# Side-chain replacements in an antibody Fv against a Salinarchaeum protein

The target is a halobacterial output domain-containing protein from Salinarchaeum.

Target sequence: MGDNGATPASVRVVRSLADAQGMDPSELTFRLGDVIDTDALDAMAAHDGNGWELSFEVEDHEVRVVPGEPIVVDGTEYH

Starting Fv, numbered sequentially along each chain: VH: EVKLHQSGAELVNPGASVKISCKAPGYTFTNFPMEWVKQRPGHGLEWIGEIHLKNGKTNYNEKFKDKATFTADTSSNTAYMQLSSLTSDDSAVYYCAKPPPEYWGQGTTVTVSS VL: DIELTQSPSSMYASLGERVTITCKASQDIYGFVNWFQQKPGKSPKTLIYHASKLADGVPSRFSGSGSGQDYSLIISSLEFEDMGIYYCLQHLDLPFTFGGGTKLELK

Structure prediction before any mutation:
Amino acid sequence: MGDNGATPASVRVVRSLADAQGMDPSELTFRLGDVIDTDALDAMAAHDGNGWELSFEVEDHEVRVVPGEPIVVDGTEYH
Amino acid sequence: EVKLHQSGAELVNPGASVKISCKAPGYTFTNFPMEWVKQRPGHGLEWIGEIHLKNGKTNYNEKFKDKATFTADTSSNTAYMQLSSLTSDDSAVYYCAKPPPEYWGQGTTVTVSS
Amino acid sequence: DIELTQSPSSMYASLGERVTITCKASQDIYGFVNWFQQKPGKSPKTLIYHASKLADGVPSRFSGSGSGQDYSLIISSLEFEDMGIYYCLQHLDLPFTFGGGTKLELK
Repeated sequence: MGDNGATPASVRVVRSLADAQGMDPSELTFRLGDVIDTDALDAMAAHDGNGWELSFEVEDHEVRVVPGEPIVVDGTEYH
Repeated sequence: EVKLHQSGAELVNPGASVKISCKAPGYTFTNFPMEWVKQRPGHGLEWIGEIHLKNGKTNYNEKFKDKATFTADTSSNTAYMQLSSLTSDDSAVYYCAKPPPEYWGQGTTVTVSS
Repeated sequence: DIELTQSPSSMYASLGERVTITCKASQDIYGFVNWFQQKPGKSPKTLIYHASKLADGVPSRFSGSGSGQDYSLIISSLEFEDMGIYYCLQHLDLPFTFGGGTKLELK
């Protein structure tokens, strides 16, 4: 183990929300950090533990984060 | 096409306040943040902060939290920035801008007399 | 705060020359970078968004590239109208921050 190229969960969430809307991330009209503590999300996701999932809403989209799995937006996986 | 229109230039005394407006006239309301940027000669561009036009949520650069106050009037698609306790360091061109495709207002020059 | 270091701070270039302006971030910013052009007496104009996407109405001689911490704005063949100051902006994390600018002048 030692993947120094791992993308933070918060960045993966932003990309997934952009993809779900057919947008580039720069076109999004919200700040993820206004909805959820992104440092906390990234810290949880970087931990080796599992057995948790997190669900929250951003605008009209439901986001689900599960350790080791793709981000889910409105029931669709985004890789 | 949406264009951002800012209020005119201001010449003010030290210690005064000014309020700059930024109107986004168009045929529909949009749900986007309005960004505010400061430009002084030799100092480049500095992000002051933003206001979300729909719900009034604000985010301030810590450097400007005691200097700038953002408000918005969603019925007129107009954002405002008030600058308080003006000093010579506040003499600058101030821009409003919206996210991509990013459009910039024409700028508002504020000159604080010495 | 994420700091952006733009290079060079100023440069001279000839018409038709390939020009490269760089922007280095203090941490990975994952393509969350925009590029702007500002001509004298004018407001900034968006050239490139999200590292590589050309804004509407911008000539195809402009392009952007990069990843991680290192990003570039490229003018493939310099035109007289390209004189001005160029800025990068990161929009990954608040506060948003700009590079120090690159003044491009005709040689």

All structures and effects on binding described here are computed predictions, and none comes from a laboratory measurement.

## 1. Heavy P99N + light Y30E

With heavy P99N + light Y30E, predicted binding is much weaker than for the starting design, which remains the template. Light Y30 in CDR-L1 lies against target T7, P8 and V11, while heavy P99 in CDR-H3 grazes target S26. The candidate cannot be placed reliably. Losing the aromatic packing is a plausible cause, but the two effects are not separable.

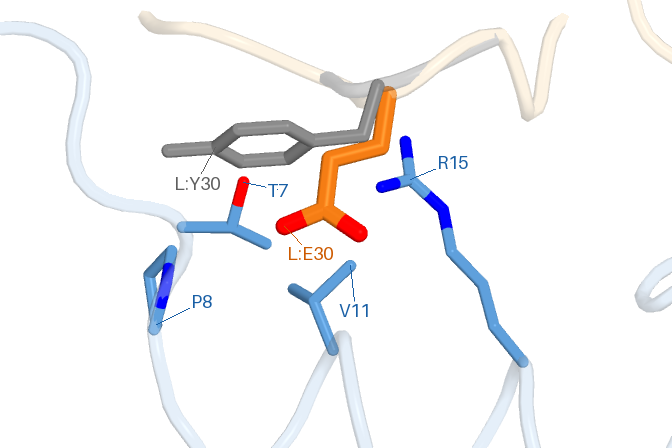
Light Y30E overlaid on the template's pose, with the old side chain gray, the new one orange, and target T7, P8, V11 and R15 blue. Each close-up shows one of several predicted models, with close polar atoms joined by dashes; the description keeps to bonds found in a majority of the models.

## 2. Heavy K57R

Heavy K57R leaves predicted binding essentially unchanged and is not adopted. The CDR-H2 lysine rests against target D34 and forms a salt bridge with it. Arginine keeps only the packing, which suggests that this particular bridge contributes little.

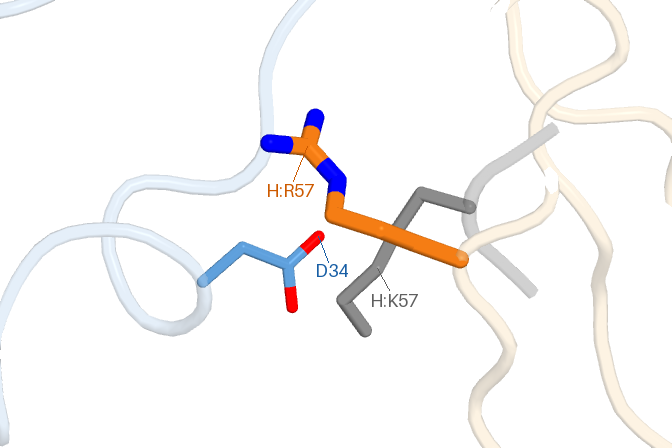
Heavy K57R beside target D34.

## 3. Heavy P99R

The candidate with heavy P99R is predicted to bind more weakly and is set aside. Proline makes only marginal contact with target S26, and the arginine variant has no dependable pose to explain the loss. Proline's restricted backbone may help to shape CDR-H3.

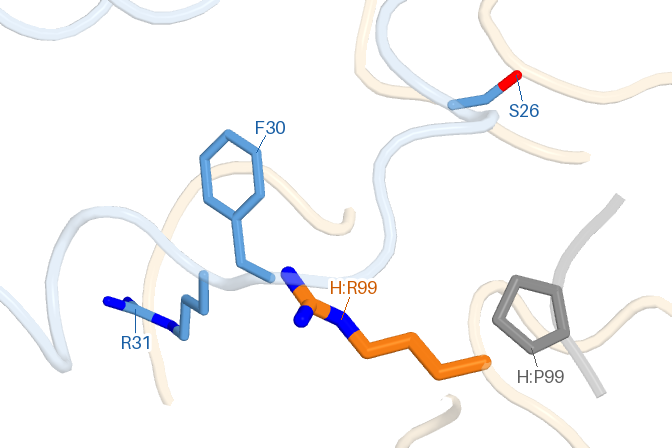
Heavy P99R with target S26, F30 and R31.

## 4. Heavy N31D

Heavy N31D is computed to be roughly neutral, so the template stands. The CDR-H1 asparagine has a backbone hydrogen bond with target T29, whereas the similarly sized aspartate only brushes that residue. Neither the bond nor the added charge appears decisive.

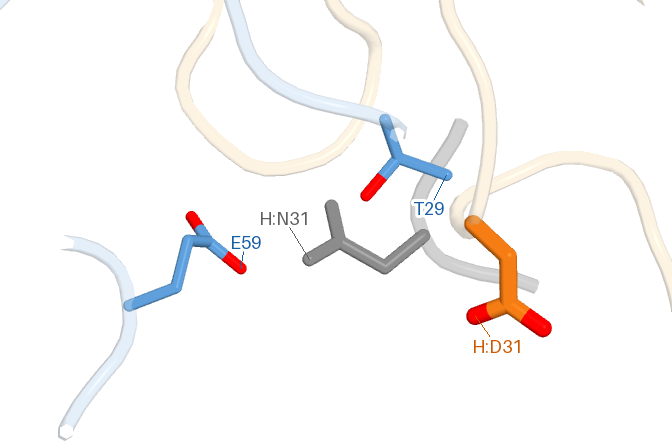
Heavy N31D near target T29 and E59.

## 5. Heavy P33L

Heavy P33L gives a large predicted gain and enters the template. Proline at this CDR-H1 position contacts target T29, while leucine reaches both T29 and F30. The longer nonpolar side chain probably buries more surface at this target loop, and releasing proline's backbone constraint may also help.

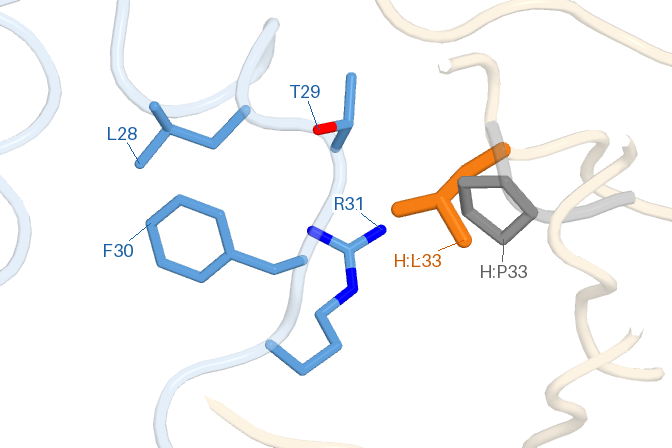
Heavy P33L with target L28, T29, F30 and R31.

## 6. Heavy N31Q + light K53Q

The modelled interface deteriorates with heavy N31Q + light K53Q, and neither is kept. In the new template heavy N31 sits against target T29, which glutamine hardly reaches. Light position 53 in CDR-L2 skims target D24 before and after. Looser packing or the loss of a positive charge near an aspartate could be responsible.

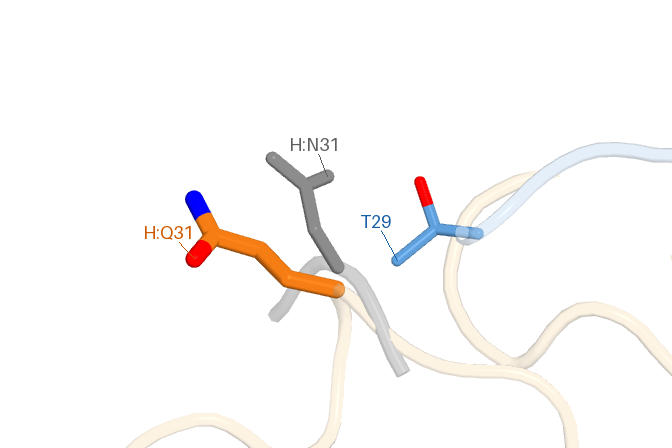
Heavy N31Q beside target T29.

## 7. Light Y30K

Light Y30K produces a large predicted loss and is discarded. The tyrosine covers target T7, P8 and V11 and has a backbone hydrogen bond with target R15. With lysine, no reliable binding mode emerges. A flexible, charged chain is probably a poor substitute for a ring on the nonpolar proline and valine.

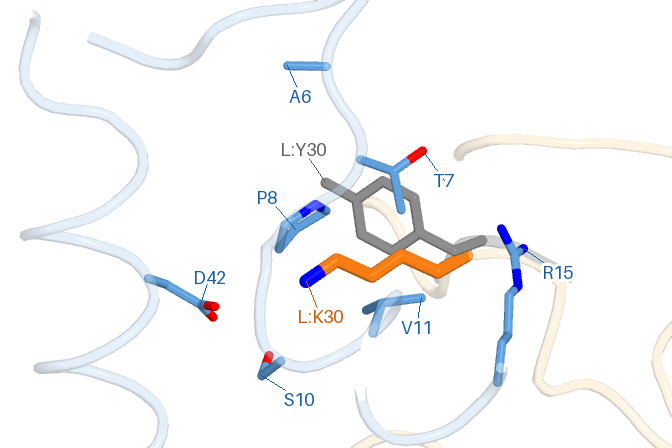
Light Y30K overlaid on the template's pose, with target residues including T7, P8, V11 and R15.

## 8. Heavy L33R

Predicted binding is weaker with heavy L33R, so leucine stays. Arginine trades packing against target T29 and F30 for a hydrogen bond to the T29 backbone and a salt bridge with target D34, while light H50 and K53 gain contact with target D24. It also lies against the like-charged target R31. Repulsion and lost nonpolar packing seem to outweigh the new contacts.

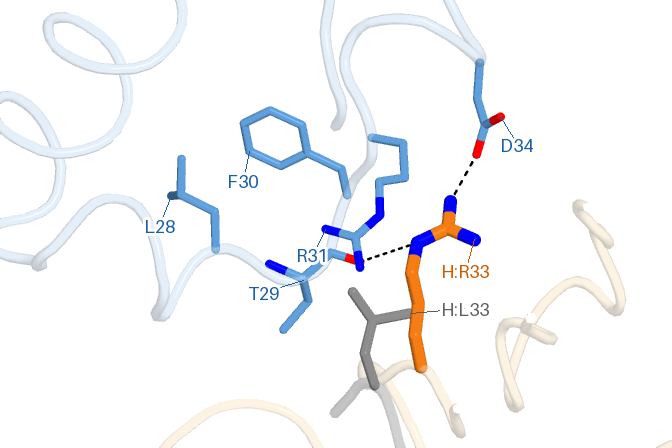
Heavy L33R with target L28, T29, F30, R31 and D34.

## 9. Heavy H52Y + heavy P101F

Heavy H52Y + heavy P101F is computed to be strongly unfavorable and is dropped. In CDR-H2, tyrosine turns a faint contact with target T29 into packing against T29 and F30, with hydrogen bonds to target D34 and the R31 backbone. However, heavy L33 loses target F30, and phenylalanine in CDR-H3 fails to keep proline's contact with target E27. Tyrosine may compete with leucine for the same surface, or CDR-H3 may change shape.

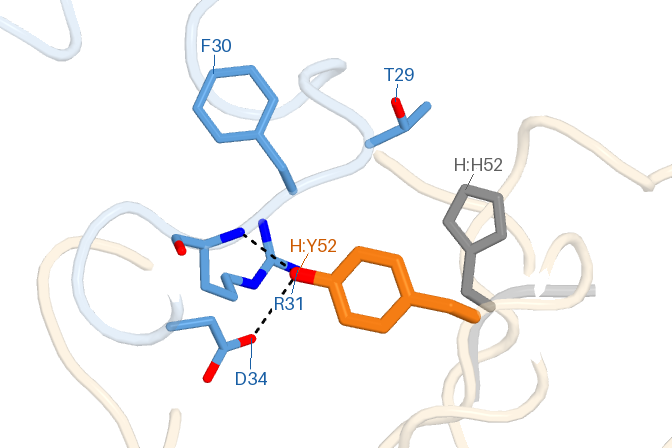
Heavy H52Y with target T29, F30, R31 and D34.

## 10. Heavy F32Y

Heavy F32Y brings a predicted loss and is not retained. Either ring at this CDR-H1 position scarcely meets target T29, and light H50 gains packing against target D24. These contacts do not explain the cost of the added hydroxyl.

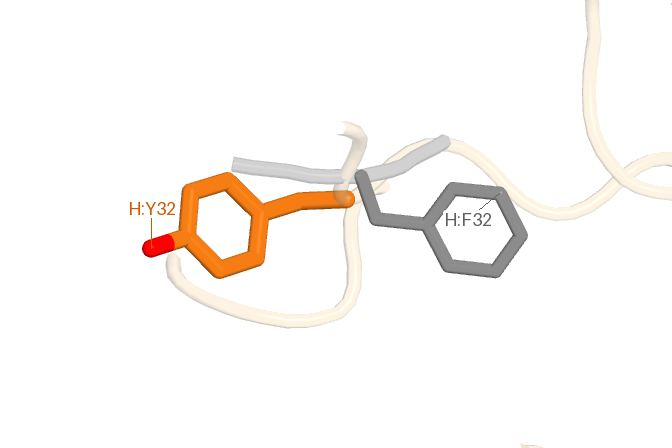
Heavy F32Y, with no target residue near enough to be drawn.

## 11. Light G31E + light H91N

The modelled interface improves with light G31E + light H91N, and both join the template. Light position 31 in CDR-L1 has no persistent target contact before or after, and the smaller asparagine in CDR-L3 gives up most of histidine's contact with target S26. Meanwhile light H50 settles against target D24. The benefit may be an indirect adjustment of the light-chain loops, and neither replacement can be credited alone.

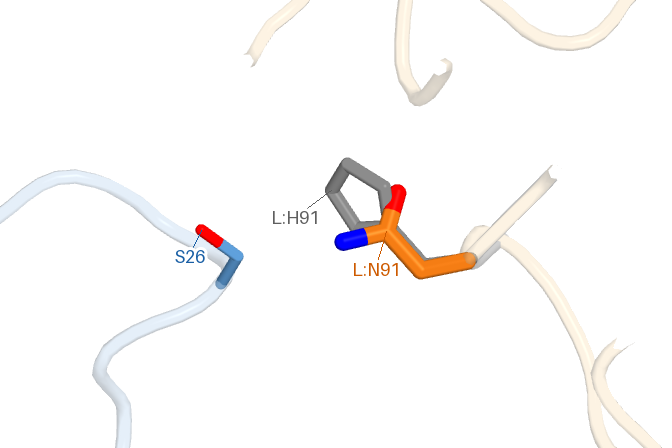
Light H91N beside target S26.

## 12. Light K53R + light F96E

The candidate with light K53R + light F96E is predicted to bind much more weakly, leaving the template as it is. Arginine moves the lysine's salt bridge from target D24 to E27 while still touching D24. In CDR-L3, glutamate replaces ring packing against target R31 with a salt bridge. Heavy P101 loses target E27, and heavy E50 lies near the like-charged target D34. Crowded negative charge and the missing ring may both contribute.

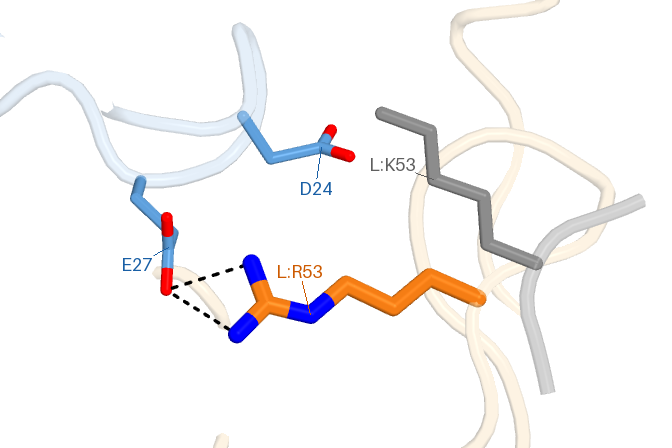
Light K53R with target D24 and E27.

## 13. Heavy H52Q + light F96G

A predicted loss follows heavy H52Q + light F96G, so neither is carried forward. Heavy H52 hydrogen-bonds to the target T29 backbone in this template, whereas glutamine bonds to target D34. Glycine removes the ring from target R31. Although light L94 now touches that arginine, heavy E35 loses its salt bridge to it, and heavy L33 loses target F30 and R31. The contacts around the arginine appear to depend on one another.

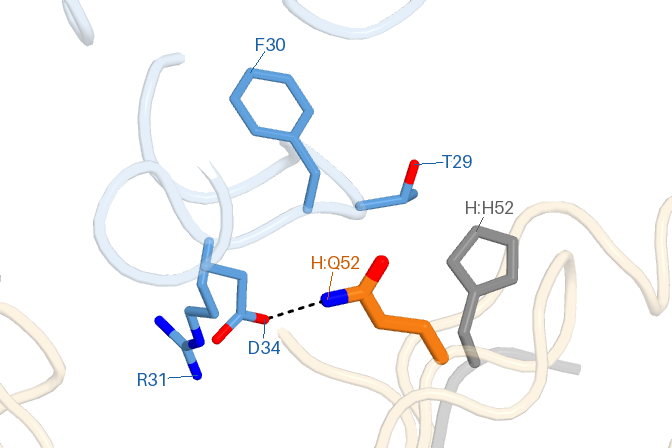
Heavy H52Q with target T29, F30, R31 and D34.

## 14. Heavy E50Q + light Y49N

Predicted binding is far weaker with heavy E50Q + light Y49N, and the pair is rejected. Neutral glutamine in CDR-H2 forfeits the salt bridge with target R31. Heavy E35 and L33 also lose their hold on R31, and heavy H52 its bond to target T29. In the light framework, tyrosine's packing against target D24 gives way to a glancing contact with target S26. New contacts from light K53 to target E27 and light L94 to target R31 do not compensate. Lost charge pairing is a likely cause, though the tyrosine may matter too.

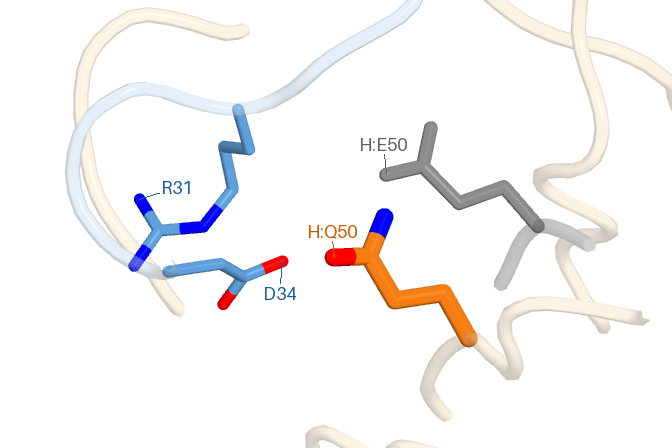
Heavy E50Q with target R31 and D34.

## 15. Heavy P99R

On the current template, heavy P99R is again computed to be unfavorable, and proline stays. Where proline grazes target S26, arginine hydrogen-bonds to the backbone of target S26 and L28, but brings its charge close to target R31. Heavy L33, P100 and P101 lose their packing against target R31, S26 and E27, respectively. This is consistent with repulsion and a disturbed CDR-H3.

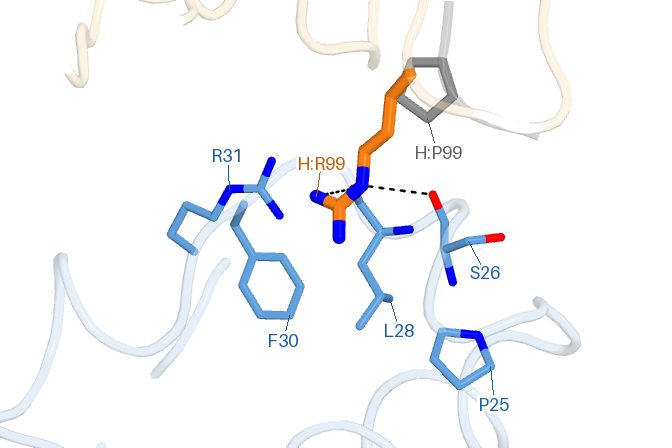
Heavy P99R with target P25, S26, L28, F30 and R31.

## 16. Light Y30H + light L92I

Light Y30H + light L92I weakens predicted binding and is not adopted. Histidine keeps tyrosine's contacts with target P8, V11 and R15 and adds T7, while isoleucine in CDR-L3 meets target V11 more fully than leucine does. These local contacts do not account for the loss, although heavy P101 separates from target E27 elsewhere.

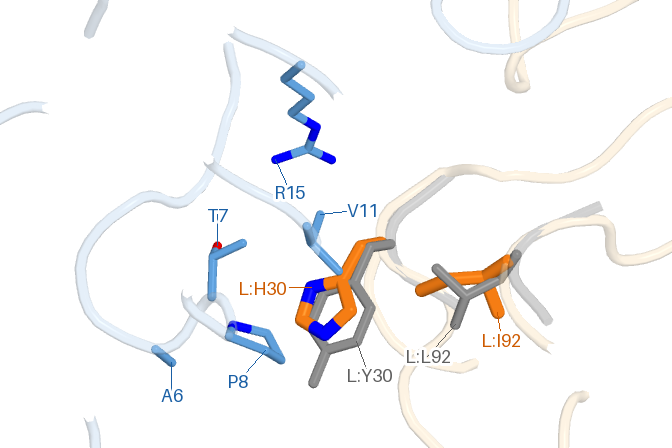
Light Y30H + light L92I with target A6, T7, P8, V11 and R15.

## 17. Light F96Y

With light F96Y the modelled interface deteriorates, and phenylalanine is retained. Tyrosine preserves the packing against target R31 and adds a hydrogen bond to it, so the contacts give no evident reason. Burying the hydroxyl may cost more than the bond returns.

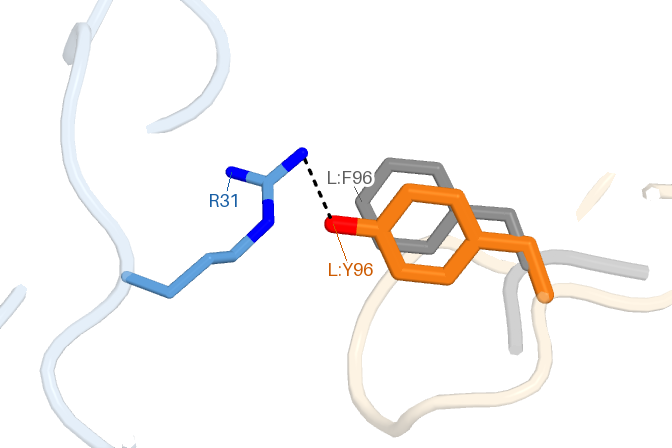
Light F96Y beside target R31.

## The resulting design and the target's preferences

The best design is candidate 11, which carries heavy P33L + light G31E + light H91N. It is predicted to bind much more tightly than the starting Fv, with moderate confidence in the modelled interface.

Final sequence: VH: EVKLHQSGAELVNPGASVKISCKAPGYTFTNFLMEWVKQRPGHGLEWIGEIHLKNGKTNYNEKFKDKATFTADTSSNTAYMQLSSLTSDDSAVYYCAKPPPEYWGQGTTVTVSS VL: DIELTQSPSSMYASLGERVTITCKASQDIYEFVNWFQQKPGKSPKTLIYHASKLADGVPSRFSGSGSGQDYSLIISSLEFEDMGIYYCLQNLDLPFTFGGGTKLELK

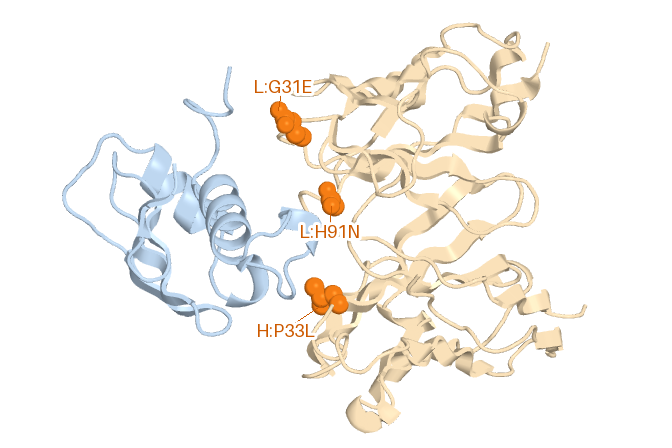
The whole final complex, with the target pale blue, the binder pale orange, and side chains that differ from the start as orange spheres.

The predictions favor a nonpolar side chain with leucine's reach at heavy position 33, against target T29, F30 and R31; this is the only gain traced to a single replacement. Around target R31 they favor keeping the acidic heavy E35 and E50 and the plain aromatic ring of light F96. Nearby, heavy H52 bonds to the target T29 backbone, and heavy K57 and N59 engage target D34, with arginine tolerated at heavy position 57.

Elsewhere, the preferred model places rings on the target: light Y30 on P8 and V11, light F32 on V14 and P25, and light Y49 and H50 on D24, which also pairs with the positive light K53. It retains heavy P99, P100 and P101 beside target S26 and E27. Light E31 and N91 are supported only as a pair.

The predictions argue against charge at light position 30, arginine at heavy positions 33 and 99, and an added hydroxyl on heavy F32 or light F96. Several candidates gain hydrogen bonds or salt bridges and still lose predicted affinity, so a new polar contact is best judged alongside the packing it displaces.